Client: The target is the microcin J25-processing protein McjB C-terminal domain-containing protein from Dyadobacter, possibly just one domain of it.

Its sequence is: MGKIGKLVGKWRNLSGPEKRIFLRAGWCLIWIKAGLLLLPFPLFRKWYHRASRPSRIENTPPESVKRAVWAVDTAANLLPFELLCLPRALATKYLLRNAPALTLEIGIEINPAKQFEAHAWVEQNGNIIIGRWPDTVSYKRLWVWE

The starting 64-residue minibinder is: DEIIEIFEKALPIFKGNPEYLKLAETELEKIKESEDEDEEKYREYALEFVVAMMQFLEAQEASQ

Backbone model:
């Protein structure tokens, strides 16, 4: 059930930078979702790697990191198709591609007594900025993308 | 290693979607063939299996 009146109010209260990053996040998520659905993953991975290359690594204020994460999660929750951990991690890494020390991580649940699970998240300097998981899972990191 | 066993136990998750099941089975065969021969390919195929799983779960959520 949509809360359209509340959404309009929230939109009107956003700053210019918040509106811009939110729209960029939405557009980014759409392209990533389309790429994941339409391309074989090896080809998508090559495209994504080229598109997400940093132009120049610069210190990124913590508020800008938080704003990007907020934008990705908010846009993903509002878009009319399902966007779970992988698209969100990919969009966050892309939007923050010029920030130093970002890694996209992919891991799996390795405890044989638990149901198989896979997860994707982003870290900055070893701290999870999006896709944090509860202590009840034991993901083994299989891939790290710089 | 134990990763192949984990992936084999995960295959039934795909049974509701033949397209993803075929993709996952294909990647698992490549994983087994590369295990002792080419570590780089082994890791790439394992990644493709995991990505296929995440995409399937995402598609499954959309259908609920």
């Amino acid at each position: 059930m949509g809360k359209i009146g509340k959404l309009v109010g929230k939109w009107r209260n956003l700053s210019g930078p918040e509106k811009r990053i939110f729209l960029r996040a939405g557009w980014c998520l759409i392209w990533i979702k389309a790429g994941l659905l339409l391309l074989p993953f090896p080809l998508f991975r090559k495209w994504y790697h080229r598109a997400s290359r940093p132009s120049r690594i610069e210190n990124t204020p913590p508020e800008s990191v938080k704003r990007a994460v907020w934008a990705v999660d908010t846009a993903a929750n509002l878009l009319p198709f399902e966007l779970l951990c992988l698209p969100r991690a990919l969009a966050t890494k892309y939007l923050l591609r010029n920030a130093p020390a970002l890694t996209l991580e992919i891991g799996i649940e390795i405890n044989p007594a638990k149901q198989f699970e896979a997860h994707a998240w982003v870290e900055q300097n070893g701290n999870i900025i999006i896709g944090r998981w509860p202590d009840t899972v034991s993901y083994k990191r299989l891939w790290v993308w710089e | 290693d134990e990763i192949i066993e984990i992936f084999e136990k995960a295959l039934p998750i795909f049974k509701g979607n033949p397209e993803y099941l075929k993709l996952a089975e294909t990647e698992l065969e490549k994983i087994k063939e590369s295990e002792d021969e080419d570590e780089e390919k082994y890791r790439e195929y394992a990644l493709e299996f995991v990505v296929a799983m995440m995409q399937f779960l995402e598609a499954q959520e959309a259908s609920q």

What is the site like?

Consultant: It is largely hydrophobic, formed by the target's Leu36, Phe41 and Leu86 in helices, Ile106, Ile108, Ala118 and Trp143 in strands, and Phe116 in a loop, alongside the charged Lys33, Arg45 and Glu82. The binder lays its third helix across this surface, while its first helix meets target Phe116. Every structure and binding effect here comes from computation, not measurement.

Client: What happens with leucine in place of Ala46, in the binder's third helix?

Consultant: Predicted binding is about the same. Alanine rests against target Trp143, whereas leucine finds no lasting contact, so its extra carbons seem to add nothing. The starting design remains the parent sequence, the one each mutant is built on.

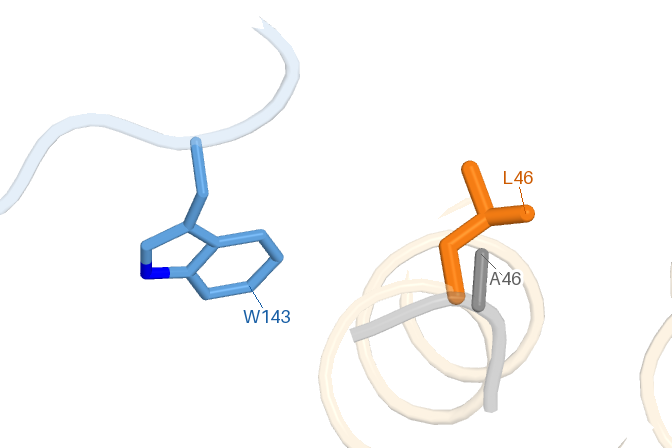
Leucine in place of Ala46 near target Trp143, with the old side chain gray, the new one orange and target residues blue. These views use one predicted model apiece and draw its polar contacts as dashes; a bond that most other predictions lack is treated as absent in the text.

Client: And leucine in place of Val51, further along that helix?

Consultant: This mutant underperforms in silico and is dropped. Valine touches target Phe41 and Leu86; leucine keeps Phe41 but trades Leu86 for Ile106 and Trp145. Other contacts shift too: binder Glu44 gains a salt bridge to target Arg45, while binder Leu47 leaves target Phe41. The longer side chain may nudge the helix out of a snug fit.

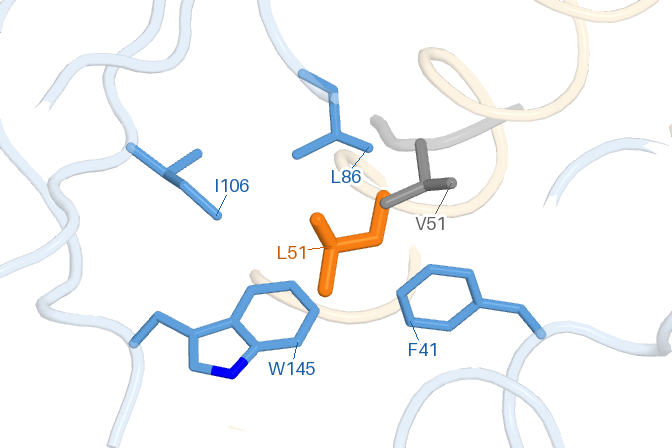
Leucine in place of Val51, among target Phe41, Leu86, Ile106 and Trp145.

Client: What about glutamate in place of Ala10, serine in place of Glu48 and asparagine in place of Glu58?

Consultant: By the model, that mutant is far less likely to bind, and it has no reliable placement on the target. In the parent sequence, Ala10 touches target Phe116, Glu48 touches target Pro42, and Glu58 forms a salt bridge with target Lys33 and a hydrogen bond to the target's Leu84 backbone. Putting charge against an aromatic ring or removing that salt bridge could each be costly, but their effects cannot be separated.

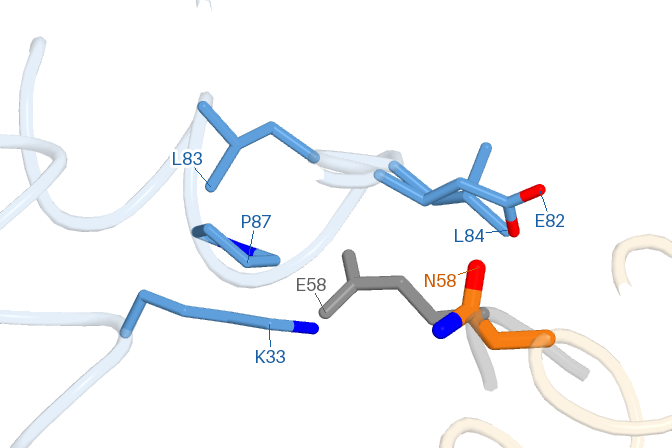
Asparagine in place of Glu58, with target Lys33, Glu82, Leu83, Leu84 and Pro87.

Client: How does leucine in place of Met54 fare, in the third helix?

Consultant: It is expected neither to help nor to hurt, and methionine stays. Leucine holds on to target Leu86 and Ala118 but gives up Ile106 and His119, while binder Lys9 gains a hydrogen bond to the target's Pro112 backbone. A shorter hydrophobic side chain appears adequate in this setting.

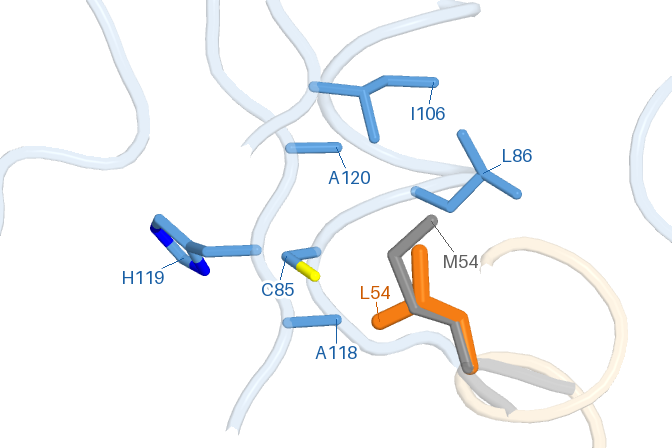
Leucine in place of Met54, beside target Leu86, Ile106, Ala118 and His119.

Client: What does phenylalanine in place of Ala46 do?

Consultant: It is predicted to destabilize the complex severely, leaving no trustworthy bound structure. Since alanine sits against target Trp143 and leucine is tolerated, I infer that a large, rigid ring cannot find room there.

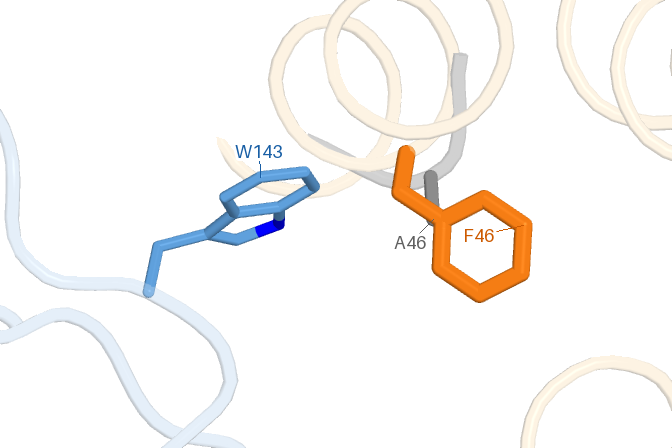
Phenylalanine in place of Ala46, next to target Trp143.

Client: Suppose we have arginine in place of Ile6, valine in place of Phe7 and glycine in place of Arg43?

Consultant: The mutant underperforms badly in silico, with no dependable binding arrangement. In the first helix, Ile6 and Phe7 normally cover target Ile110 and Ile108 respectively, and both touch Phe116. Binder Arg43 hydrogen-bonds through its backbone to target Trp143. The mutations plausibly thin that hydrophobic cover and loosen the third helix, though none can be blamed alone.

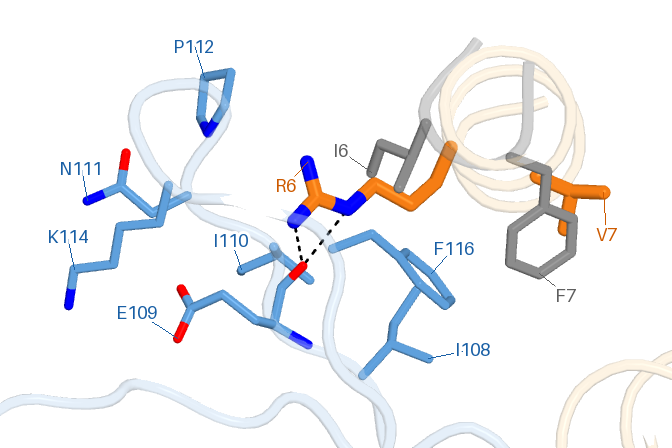
Arginine in place of Ile6 and valine in place of Phe7, near target Ile108, Ile110 and Phe116.

Client: And proline in place of Arg43, by itself?

Consultant: That is expected to hurt greatly, and the binder can no longer be placed with confidence. Proline lacks an amide hydrogen and constrains the backbone, so it probably distorts the third helix just where arginine's backbone bonds to target Trp143.

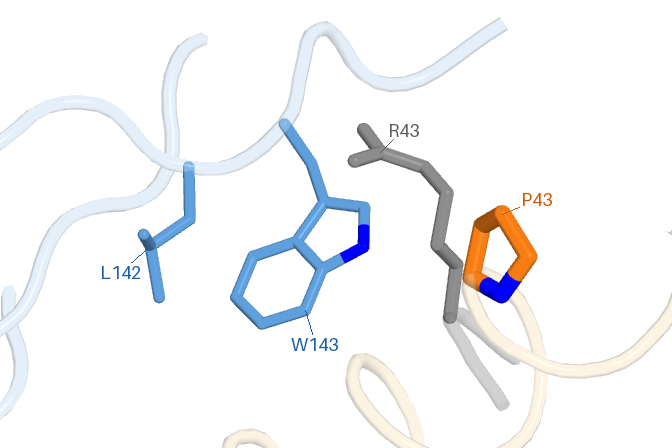
Proline in place of Arg43, by target Leu142 and Trp143.

Client: What about glutamine in place of Ile13, in the first helix?

Consultant: This mutation is predicted to stabilize the complex, and it joins the parent sequence. Isoleucine simply leans on target Phe116. Glutamine lies against target Gln115 and hydrogen-bonds to the Phe116 backbone, suggesting that this loop offers a polar partner that a hydrocarbon cannot use. Binder Leu47 also picks up target Ile106.

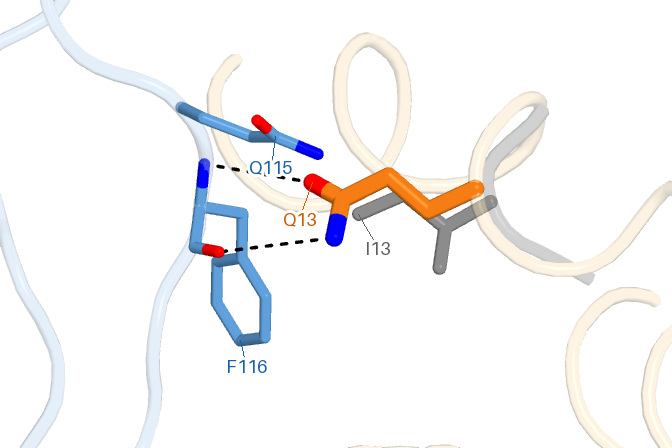
Glutamine in place of Ile13, with target Gln115 and Phe116.

Client: How about tryptophan in place of Gln13, leucine in place of Glu44 and isoleucine in place of Leu57?

Consultant: Binding becomes much less likely, by the model, so Gln13 stays. Tryptophan still touches target Gln115 but loses the hydrogen bond to Phe116, and binder Arg43 loses one to the target's Leu142 backbone. The new Leu44 only grazes target Arg45, and position 57 skims target Leu84 either way. The lost bonds are a plausible cause, though no mutation is isolated.

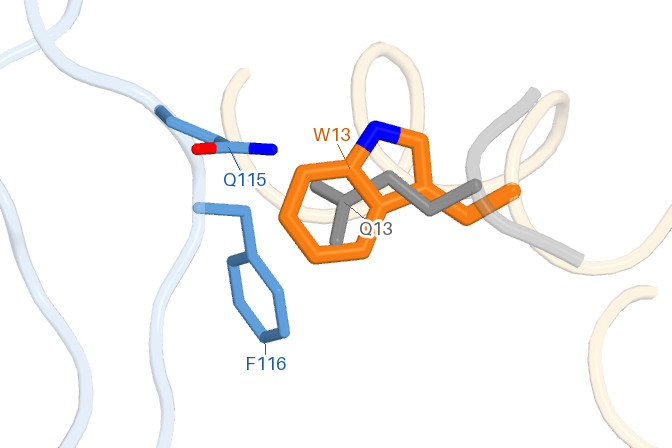
Tryptophan in place of Gln13, beside target Gln115 and Phe116.

Client: Toward the end of the third helix, what about leucine in place of Gln55, lysine in place of Leu57 and alanine in place of Glu61?

Consultant: This mutant outperforms the parent sequence in silico, and all three mutations are carried forward. Leu55 swaps a hydrogen bond to the target's Leu36 backbone for packing against that residue. Ala61 still touches target Glu82, but without bringing a negative charge beside it. Lys57, like the leucine, hardly reaches target Leu84. Less repulsion and added hydrophobic contact may both contribute, in unknown shares.

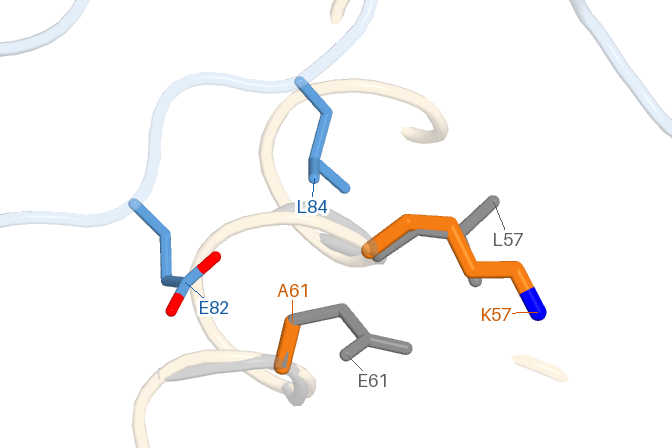
Alanine in place of Glu61 and lysine in place of Leu57, near target Glu82 and Leu84.

Client: And phenylalanine in place of Met53, in the middle of that helix?

Consultant: It is expected to help, and the parent sequence takes it on. Methionine touches only target Phe116, while the ring also reaches Glu117 and Ala118. Its broad, flat face probably covers this stretch more fully, even though binder Lys9 loses its hydrogen bond to target Pro112.

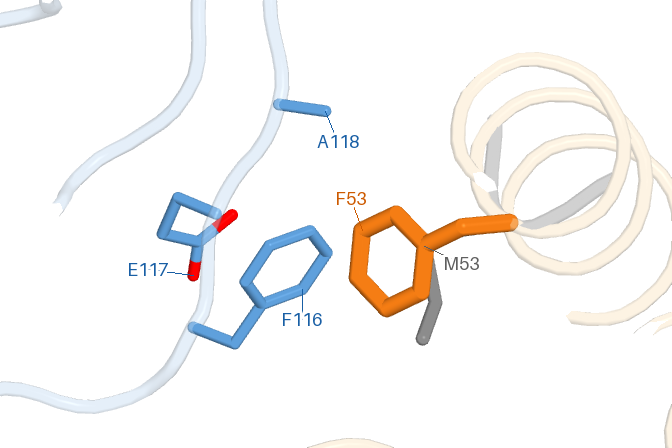
Phenylalanine in place of Met53, with target Phe116, Glu117 and Ala118.

Client: What follows from glutamate in place of Arg43, glutamate in place of Ala46 and isoleucine in place of Phe53?

Consultant: Together they are predicted to destabilize the complex greatly. Glu43 loses arginine's hydrogen bonds to target Leu142 and Trp143, and Glu46 sets a charge against that tryptophan. Ile53 retains target Phe116 but no longer reaches Glu117 or Ala118. Any of these could matter, and none is kept.

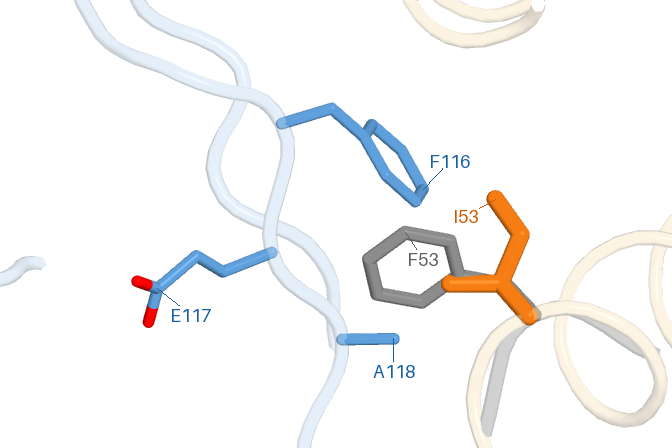
Isoleucine in place of Phe53, near target Phe116, Glu117 and Ala118.

Client: What about isoleucine in place of Leu55?

Consultant: It underperforms by a wide margin in silico. Both isomers touch target Leu36, so the local contact does not explain the result. Isoleucine branches closer to the backbone and may shift how the helix sits. That would fit the more distant changes, including binder Arg43 losing its bond to target Leu142 and binder Leu47 leaving target Ile106.

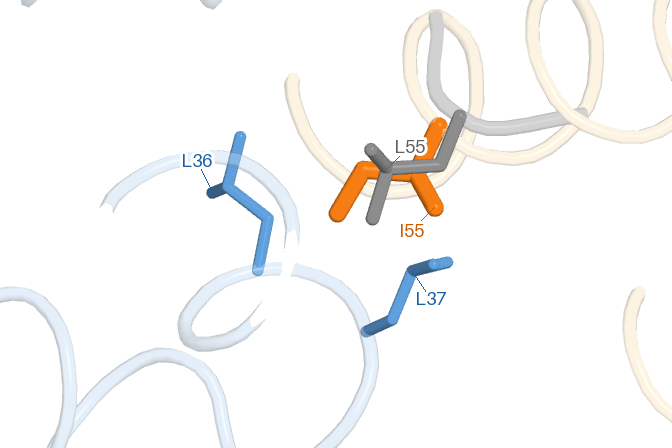
Isoleucine in place of Leu55, beside target Leu36 and Leu37.

Client: And lysine in place of Ile6, tyrosine in place of Gln13 and lysine in place of Ala61?

Consultant: The combination is expected to hurt a great deal. Lys6 keeps target Ile110 and bonds to its backbone, but leaves Phe116. Tyr13 touches target Gln115 and Phe116 without glutamine's hydrogen bond, and Lys61 lies against target Glu82 without forming a salt bridge. Binder Lys57 does gain one with target Glu117, but the new polar contacts apparently cannot offset the losses, which again include binder Arg43's bond to target Leu142.

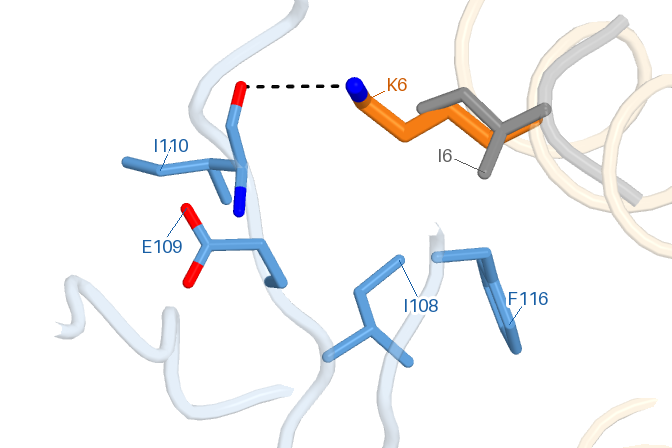
Lysine in place of Ile6, among target Ile108, Glu109, Ile110 and Phe116.

Client: How does alanine in place of Ser63 do, near the binder's C-terminus?

Consultant: The mutant is about as likely to bind as before, by the model. Neither residue keeps contact with the target, so the hydroxyl probably matters little. Serine stays.

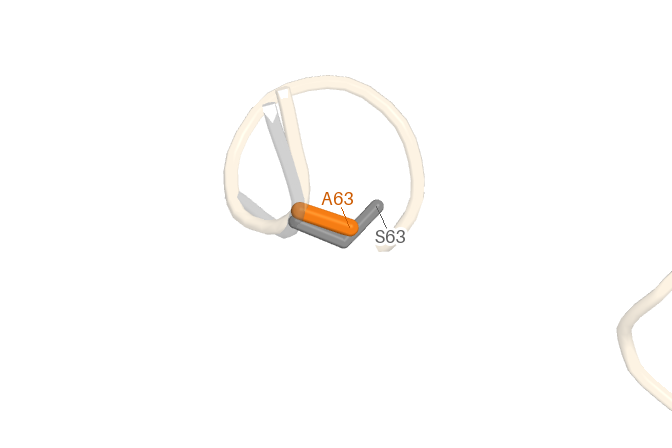
Alanine in place of Ser63, with no target residue close enough to draw.

Client: And aspartate in place of Arg43?

Consultant: Predicted stability is essentially unchanged, so the mutation is not adopted. Arginine's bonds to target Leu142 and Trp143 give way to a hydrogen bond from aspartate to Trp143. A positive charge seems unnecessary here.

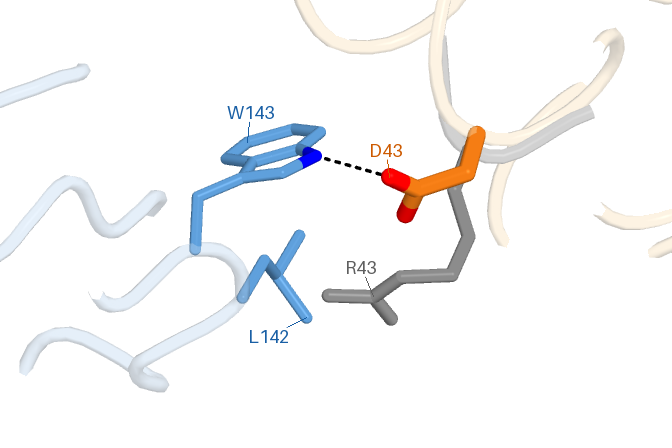
Aspartate in place of Arg43, with target Leu142 and Trp143.

Client: What about glutamate in place of Lys22, threonine in place of Ser34 and leucine in place of Met54?

Consultant: This set is predicted to destabilize the complex and is left behind. Positions 22 and 34, in the second helix, have no lasting target contact before or after. Leu54 keeps target Leu86 and Ala118 but loses His119, and binder Leu47 loses target Ile106. Leucine alone is neutral in the starting design, so the cost may come from its changed surroundings or from the other two mutations.

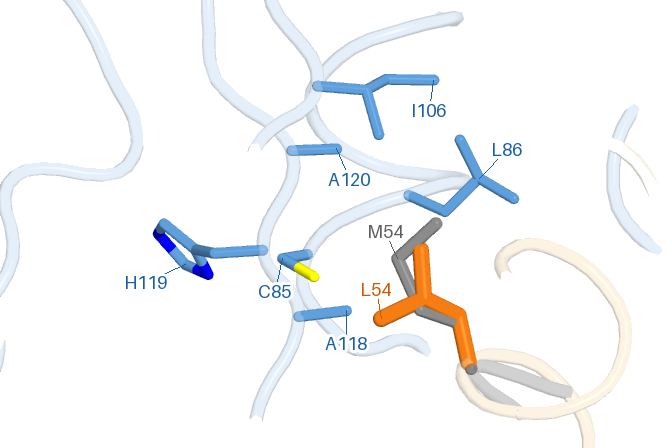
Leucine in place of Met54, near target Leu86, Ala118 and His119.

Client: What does valine in place of Glu37 do, in a binder loop?

Consultant: It performs on a par with the parent sequence in silico and is not kept. Neither side chain settles against the target, which probably explains why exchanging a charge for a hydrophobic group matters so little.

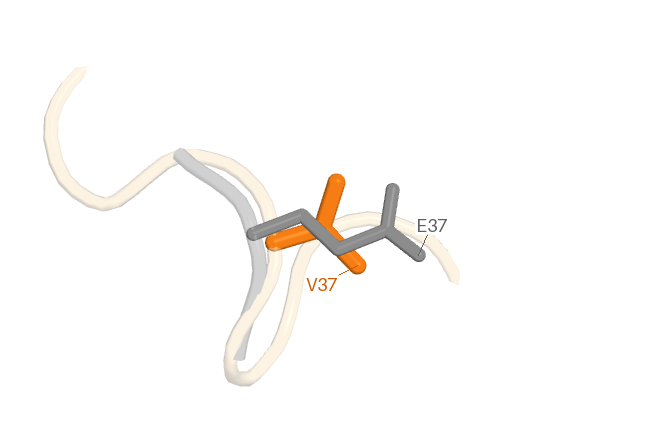
Valine in place of Glu37, with no target residue near enough to show.

Client: And serine in place of Arg43?

Consultant: No real change in binding is expected, and arginine stays. Serine loses the bond to target Leu142, but keeps the backbone hydrogen bond to Trp143 and adds one from its side chain. As with aspartate, a small polar residue that engages this tryptophan appears sufficient.

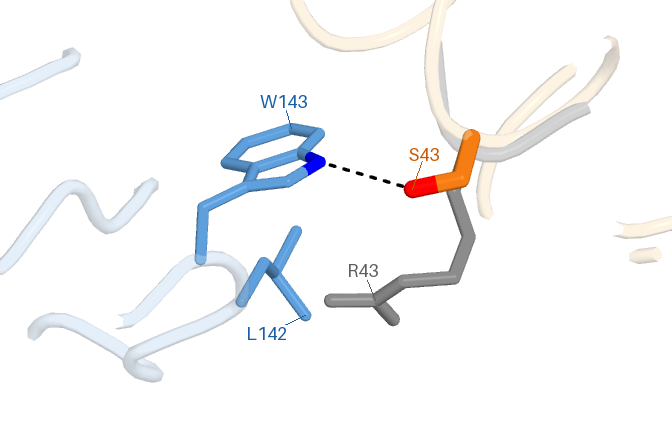
Serine in place of Arg43, beside target Leu142 and Trp143.

Client: Which design comes out best overall?

Consultant: The one carrying Gln13, Phe53, Leu55, Lys57 and Ala61. It far outperforms the starting design in silico, and its interface is predicted with confidence.

Its sequence is: DEIIEIFEKALPQFKGNPEYLKLAETELEKIKESEDEDEEKYREYALEFVVAFMLFKEAQAASQ

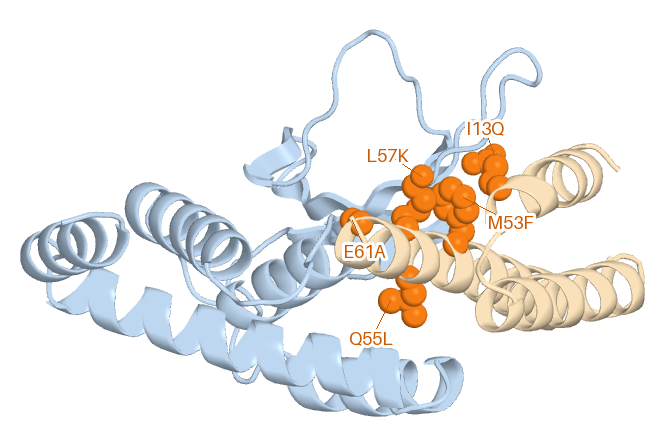
The whole final complex, with the target pale blue, the binder pale orange and side chains that differ from the start as orange spheres.

Client: So what does this target want from a binder?

Consultant: The predictions favor a closely fitted hydrophobic face on the third helix, with binder Leu47, Val50, Val51 and Met54 covering target Phe41, Leu86, Ile108, Ala118 and Trp143. Around target Phe116, they favor hydrophobic Ile6, Phe7 and Ala10 on the binder, an aromatic ring at 53, and glutamine at 13 to bond with the loop's backbone. At the far end, the best design pairs its Glu58 with target Lys33, its Leu55 with target Leu36, and its uncharged Ala61 with target Glu82. Several of these preferences rest only on combined mutations.

Binder position 43 accepts arginine, aspartate or serine, each hydrogen-bonding to target Trp143. The predictions argue against proline there, phenylalanine at 46, leucine at 51 and isoleucine at 55. More tentatively, they discourage charges at 6, 10 and 46, and bulky aromatics at 13.